A minibinder for a DUF1801 domain protein

The target is a DUF1801 domain-containing protein from an Actinomycetes bacterium, and the sequence shown may be one domain of it.

Target sequence: MTKAEVTAHLKKFDQPQRAALEEVRKTISAALPGCKEVIKYGIPTFMLNGEAVIGLDGFSKHNSVFPYSGSFNSRMKDELATYAKTKGSIHFDRDKPMPKGLLRKIVKERLRQMQEV

Starting binder: DKEAEEAAKEVLKKAEEIIEKNPKVSPEEKEFLITLLDIAQESGRFEGKGEDPKSGRTFYVQFNKKGEVKFYIYEDEEIRYV

Backbone model:
């Protein structure tokens, strides 16, 4: 149901883009024990305790991580300095995953932000 | 083409500003809506629908090449114009 729908969604991408997205998916999933992977808002989304933590998708010229916050990226300004960004997304290379260490920091900081309510 | 893409980016940027200044949308909902708009823009779609899990409200956002953005609250059917 949930993971299978995300897997099916990612099959739309050719290699090496699909592998890059799957690697990021695997890293985020491992950093969020107990999360549910769903297609929500039109994209693969990692849900925890009923809340959207992080989204992930691929596009023709890049991939994006979506922190579901218009203010998240400023919390990691130095770590994200070399990445193209919008207010609500972080772009990464179409064909290469983000570094695992960076992804783990992103997940950790997003969880911290969400607890600040 | 290139000129149309730049115009669409400018429209989306203007829509983000209007959402940020709207007093009827909570600060938490503004954060959610910014991401919803970015997802739609990056996906090449002119509309997006999503429930904000914290407030439970469902938003429907629609935009066009003329720079118009409309929001609807699903259960109360409020129309917000840009």
């Amino acid at each position: 149901m949930t993971k299978a729908e995300v897997t099916a969604h990612l099959k739309k991408f050719d290699q090496p883009q699909r592998a890059a997205l799957e690697e990021v998916r695997k890293t985020i999933s491992a950093a969020l024990p107990g999360c549910k992977e769903v297609i929500k808002y039109g994209i693969p989304t990692f849900m925890l305790n009923g809340e959207a933590v992080i989204g992930l998708d691929g596009f023709s010229k890049h991939n994006s991580v979506f922190p579901y916050s218009g203010s998240f990226n400023s919390r990691m300004k130095d770590e994200l300095a070399t990445y193209a960004k919008t207010k609500g997304s972080i772009h990464f290379d179409r064909d290469k995953p983000m570094p695992k260490g960076l992804l783990r920091k992103i997940v950790k900081e997003r969880l911290r932000q969400m607890q600040e309510v | 083409d290139k000129e149309a893409e730049e115009a669409a980016k400018e429209v989306l940027k203007k829509a983000e500003e209007i959402i940020e200044k709207n007093p009827k949308v909570s600060p938490e909902e503004k954060e959610f809506l910014i991401t919803l708009l970015d997802i739609a823009q990056e996906s090449g779609r002119f509309e997006g629908k999503g429930e904000d899990p914290k407030s439970g409200r469902t938003f429907y956002v629609q935009f066009n090449k003329k720079g118009e953005v409309k929001f609807y609250i699903y259960e109360d059917e409020e129309i917000r114009y840009v």

The target's site combines strand residues, including I43, S64, F66 and H91, with loops carrying Y41, F59, H62, Y68 to S71 and T86 to S89. The 82-residue binder lies against it mainly through its second helix. All structures and binding effects described here are predicted by computation, not measured. Each candidate is made from, and compared with, the best design so far, called the template.

1. The first candidate is E31D/F71L/I79L. Binder E31, on the second helix, hydrogen-bonds to target S69, G70 and S71, while strand residues F71 and I79 have no steady target contact. The candidate is superior by the score and becomes the template. D31 keeps bonds to both serines and rests against S69, though the bonds to that loop's backbone go. A shorter acid may suit the loop, but no single change can be credited.

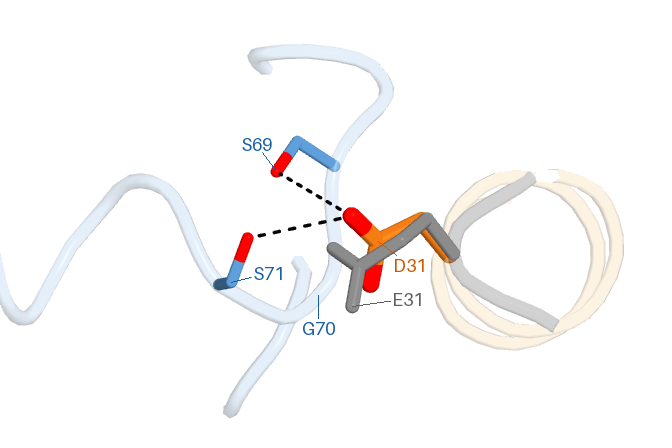
E31D beside target S69, G70 and S71, with the old side chain gray, the new one orange and target residues blue. The close-ups each come from a single predicted structure, whose polar contacts are dashed; a bond that most other predictions lack is treated as absent in the text.

2. Q41D changes a second-helix glutamine that makes no lasting contact with the target. The result is superior by the score, and the change is carried forward. Binder D41 finds no partner either, and binder D31 loses its bond to target S69, so the contacts do not explain the gain.

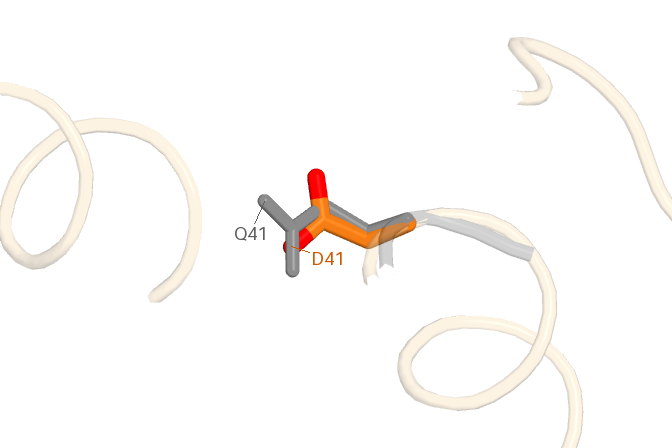
Q41D, with no target residue close enough to be drawn.

3. In L36F/T58I/E77G, only second-helix L36 touches the target beforehand, at Y41; binder T58 lies in a strand and E77 in a loop. By the score, the candidate is far inferior. F36 still meets Y41, but the binder's first helix loses packing against target T86 and K87, even as its E16 gains a salt bridge to K87. This suggests that the binder seats differently.

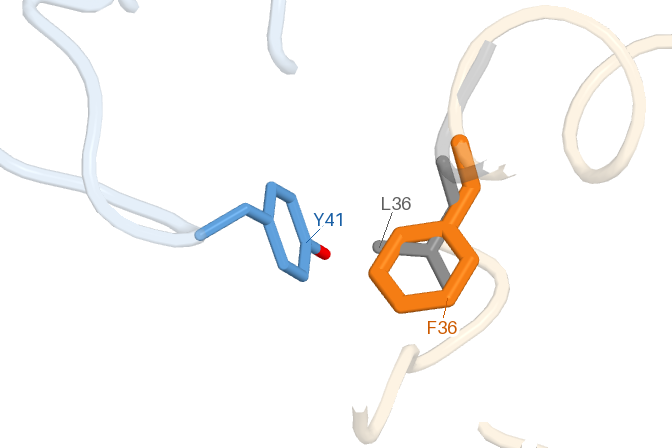
L36F beside target Y41.

4. L36F/L37F/E77G again replaces the leucine on target Y41, along with its helix neighbor and the loop glutamate, neither of which engages the target. This combination is far inferior by the score. F36 stays on Y41, and the same first-helix packing disappears. Suspicion falls on the changes shared with candidate 3, L36F and E77G.

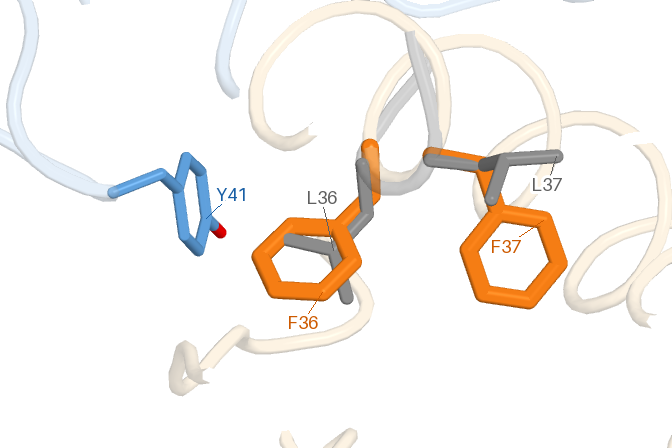
L36F and L37F with target Y41.

5. E42D shortens a second-helix glutamate that lies against target F59, F66 and H91 and hydrogen-bonds to H62, S64, S89 and H91. The candidate is inferior by the score. D42 loses the bond to S89 and the packing against H91. Since the charge is unchanged, the pocket probably needs the reach of glutamate's extra methylene.

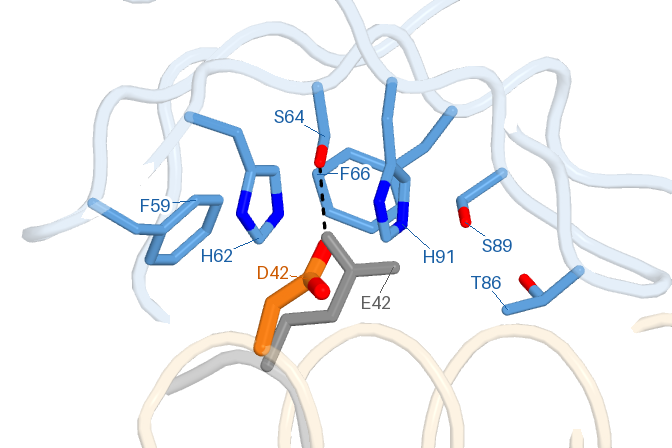
E42D among target F59, H62, S64, F66, S89 and H91.

6. N22S/L37F/T58I changes a loop, a helix and a strand position, all without steady target contacts. It proves inferior by the score. The new residues also stay clear of the target, but binder E20 loses its packing and salt bridge with target K87, which pairs with binder E16 instead. An indirect effect on the first helix is plausible.

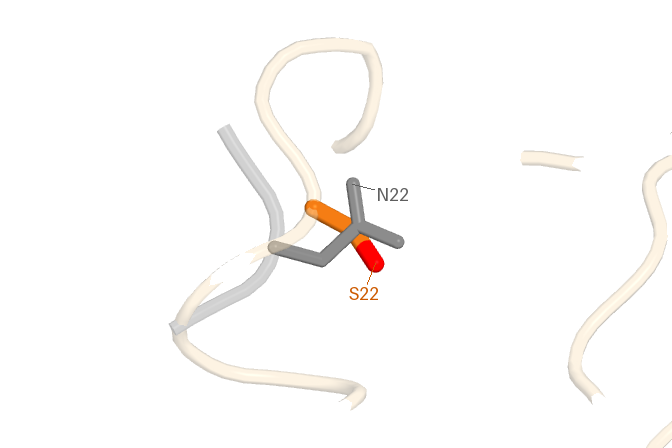
N22S, with no target residue near enough to show.

7. E16D/E42M/P53A alters the binder's pocket glutamate, its E16 against target K87, and its loop residue P53 against target E51. The score ranks it far inferior. D16 only grazes K87, while A53 keeps its contact. M42 retains the aromatic packing but makes none of the hydrogen bonds, a likely cost in so polar a pocket, although the other changes may contribute.

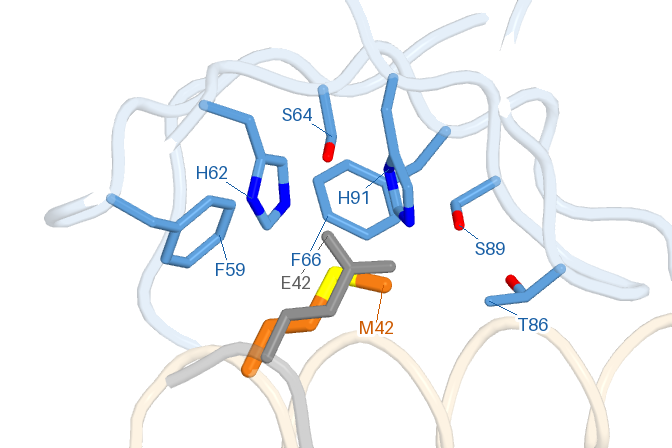
E42M among target F59, H62, S64, F66, S89 and H91.

8. L36F alone replaces the leucine resting on target Y41. The candidate is far inferior by the score, so this change is enough to harm the present template. F36 keeps the tyrosine contact, and binder E20 loses packing against target K87. These small differences hardly explain the drop; the ring may fit poorly among its current neighbors.

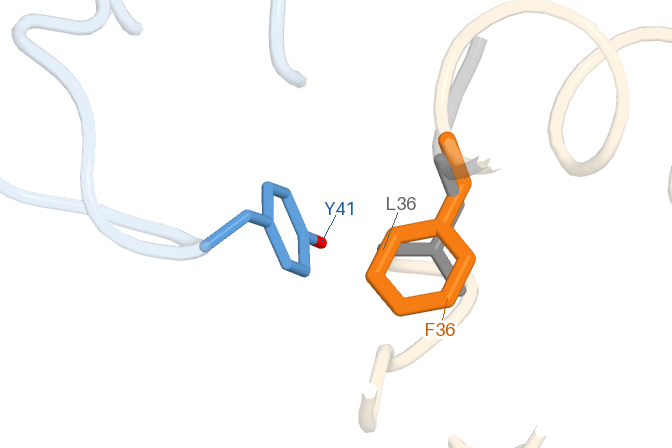
L36F next to target Y41.

9. I34V/E42D/K49E shortens the pocket glutamate and binder I34, which touches target G70 and K87, and reverses the charge of a strand lysine that skims target Y41. It is far inferior by the score, and no reliable binding arrangement is predicted. E42D alone costs less, which suggests that I34V, K49E or both add to the damage.

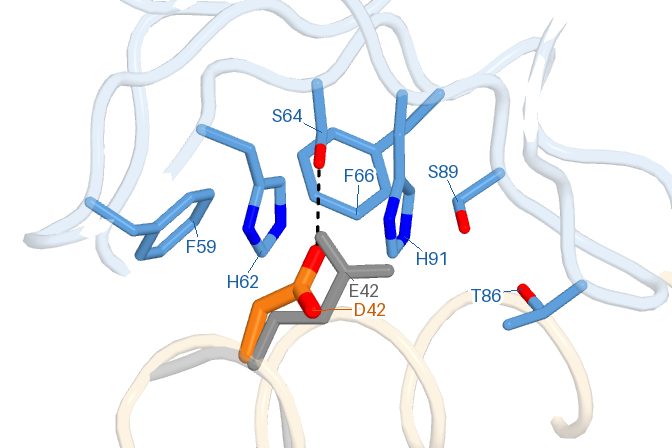
E42D with target F59, H62, S64, F66, S89 and H91.

10. L37F alone enlarges a second-helix residue that has no steady partner on the target. The candidate is about level by the score, and the template stays. F37 makes no lasting contact either, so the position appears to tolerate a ring without profiting from it.

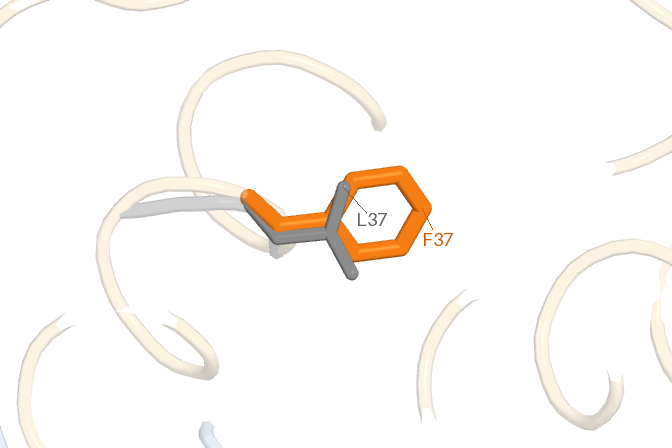
L37F, with no target residue within drawing range.

11. L36M/E42N/K49N changes the pocket glutamate and two binder residues that meet target Y41, the leucine closely and the lysine faintly. The outcome is far inferior by the score. M36 stays on Y41, while N49 loses touch. N42 bonds to target H62 and S64 but no longer to S89 or H91, so a short, neutral amide probably serves the pocket poorly.

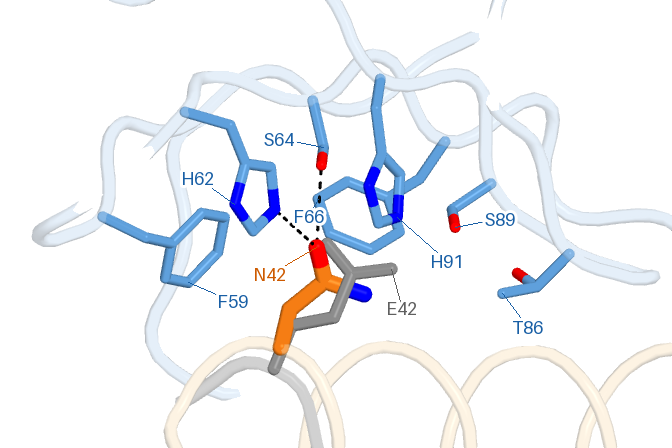
E42N among target F59, H62, S64, F66, S89 and H91.

12. L36F/A40L/T58I changes the leucine on target Y41, an alanine one helical turn along, and the strand threonine; the latter two have no steady target contact. The candidate is far superior by the score and becomes the template. F36 lies against Y41, while L40 and I58 remain off the interface. Binder D31 gains bonds to target S69 and the S71 backbone, and binder T35 trades a backbone bond for packing at S69. Since L36F and T58I also occur in candidate 3, A40L is the likely difference, perhaps supporting the ring from within the binder. It is not tested alone, however, and candidate 3 also carries E77G.

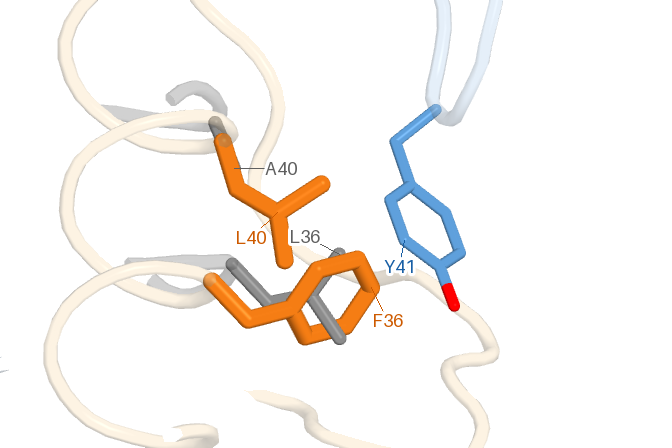
L36F and A40L with target Y41.

13. D31T/K49E/E51F replaces the aspartate bonded to target S69, G70 and S71, the lysine that brushes target Y41, and the binder's strand residue E51, whose backbone bonds to Y41. It is far inferior by the score, and the prediction cannot place the binder with confidence. Losing the carboxylate at the serine loop is one plausible cause, though the strand changes cannot be excluded.

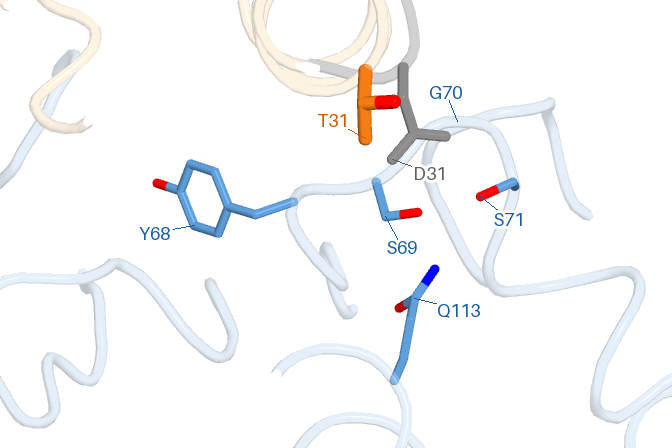
D31T with target Y68, S69, G70, S71 and Q113.

14. E16L/D38E/E42R changes three binder acids: E16 against target K87, second-helix D38 bonded to target T86 and the G88 backbone, and the pocket glutamate. By the score it is far inferior, with no dependable model of the complex. Arginine probably brings too much bulk and an unsuitable charge to the pocket, and a longer acid at 38 may overshoot its partners.

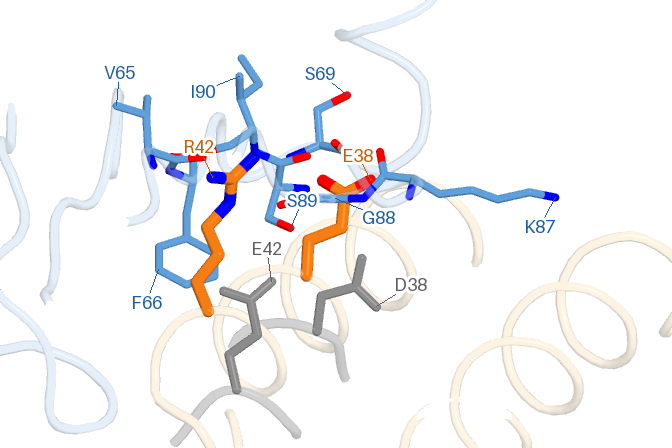
E42R and D38E laid onto the template's pose, near target F66, S69, K87, G88 and S89.

15. E20Q/F36K/D38E alters the binder's salt-bridge partner for target K87, its ring on target Y41, and its aspartate at target T86 and G88. This candidate is also far inferior by the score, and its placement is uncertain. Neutralizing one acid, lengthening another and putting charge into a hydrophobic contact could each contribute.

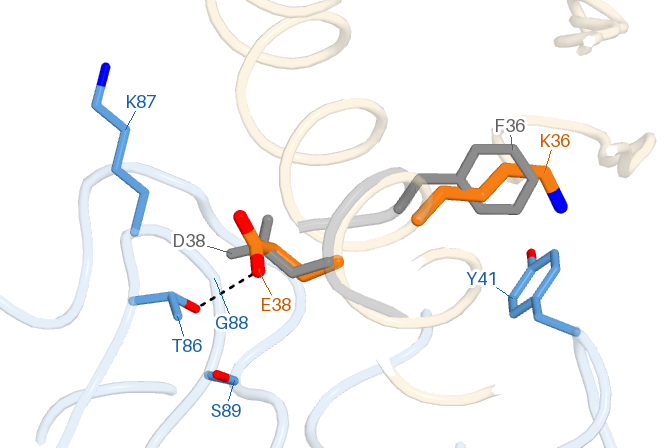
D38E and F36K with target Y41, T86, K87, G88 and S89.

16. E16K/E42Q/R45M changes the glutamate beside target K87, the pocket glutamate, and a loop arginine bonded to the backbone of target Y41. It ranks far inferior by the score. K16 and M45 make only glancing contact, whereas Q42 keeps its hydrogen-bond partners but loses packing against target H91. The missing pocket charge, repulsion between the lysines and the lost arginine bond are all possible causes.

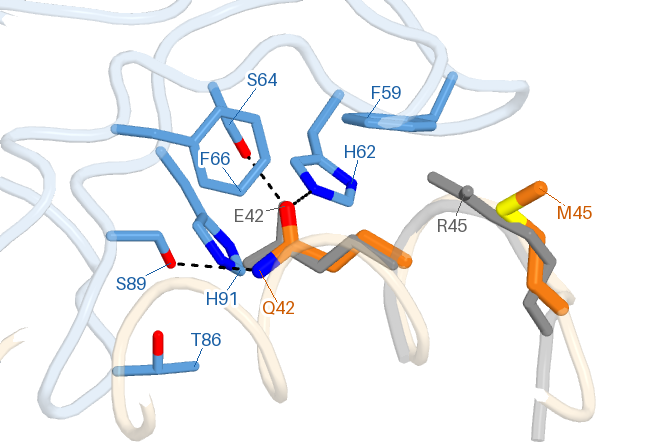
E42Q and R45M with target F59, H62, S64, F66, S89 and H91.

17. E51K reverses the charge of the binder strand residue whose backbone bonds to target Y41. The candidate is essentially tied by the score and is not carried forward. K51 keeps the bond, as expected for a contact made by the main chain.

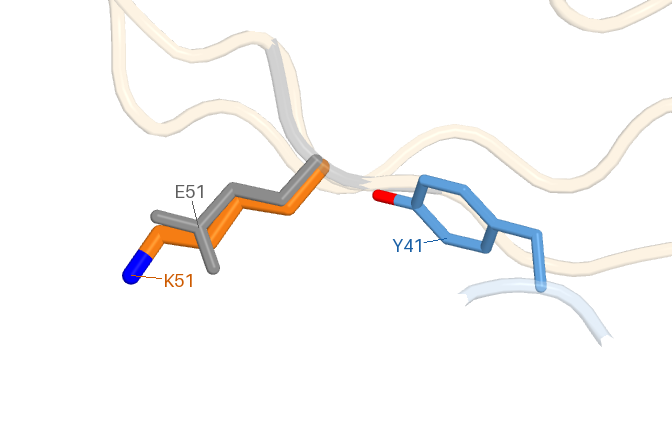
E51K beside target Y41.

The best design is candidate 12, which carries E31D/L36F/A40L/Q41D/T58I/F71L/I79L. It is far superior to the starting binder by the score, and its interface is predicted with confidence.

Final binder: DKEAEEAAKEVLKKAEEIIEKNPKVSPEEKDFLITFLDILDESGRFEGKGEDPKSGRIFYVQFNKKGEVKLYIYEDEELRYV

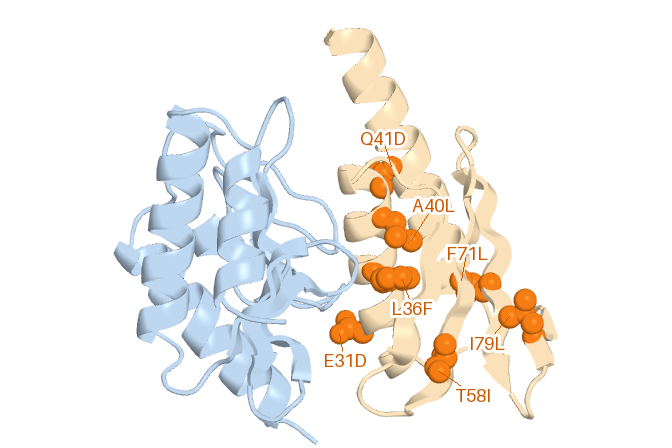
The whole final complex, with the target pale blue, the binder pale orange and side chains that differ from the start as orange spheres.

The predictions favor a binder helix presenting three acids of particular lengths. Glutamate at 42 reaches target H62, S64, S89 and H91, and every candidate with a shorter, neutral or positive residue there is inferior. Aspartate at 31 suits the target's S69 to S71 loop, and aspartate at 38 suits T86 and G88, although the evidence for both comes from combined changes. Between these acids, binder I34, T35 and I39 supply close packing, while E16 and E20 on the first helix flank target K87.

At target Y41, the predictions favor hydrophobic residues at binder positions 32 and 36, with phenylalanine at 36 preferred only in the company of L40 and I58. Binder R45 adds a bond to that tyrosine's backbone, and position 51 accepts either glutamate or lysine. They weigh against replacing E42, against combinations that strip the acids facing target K87, and against placing a ring at 36 while leaving alanine at 40.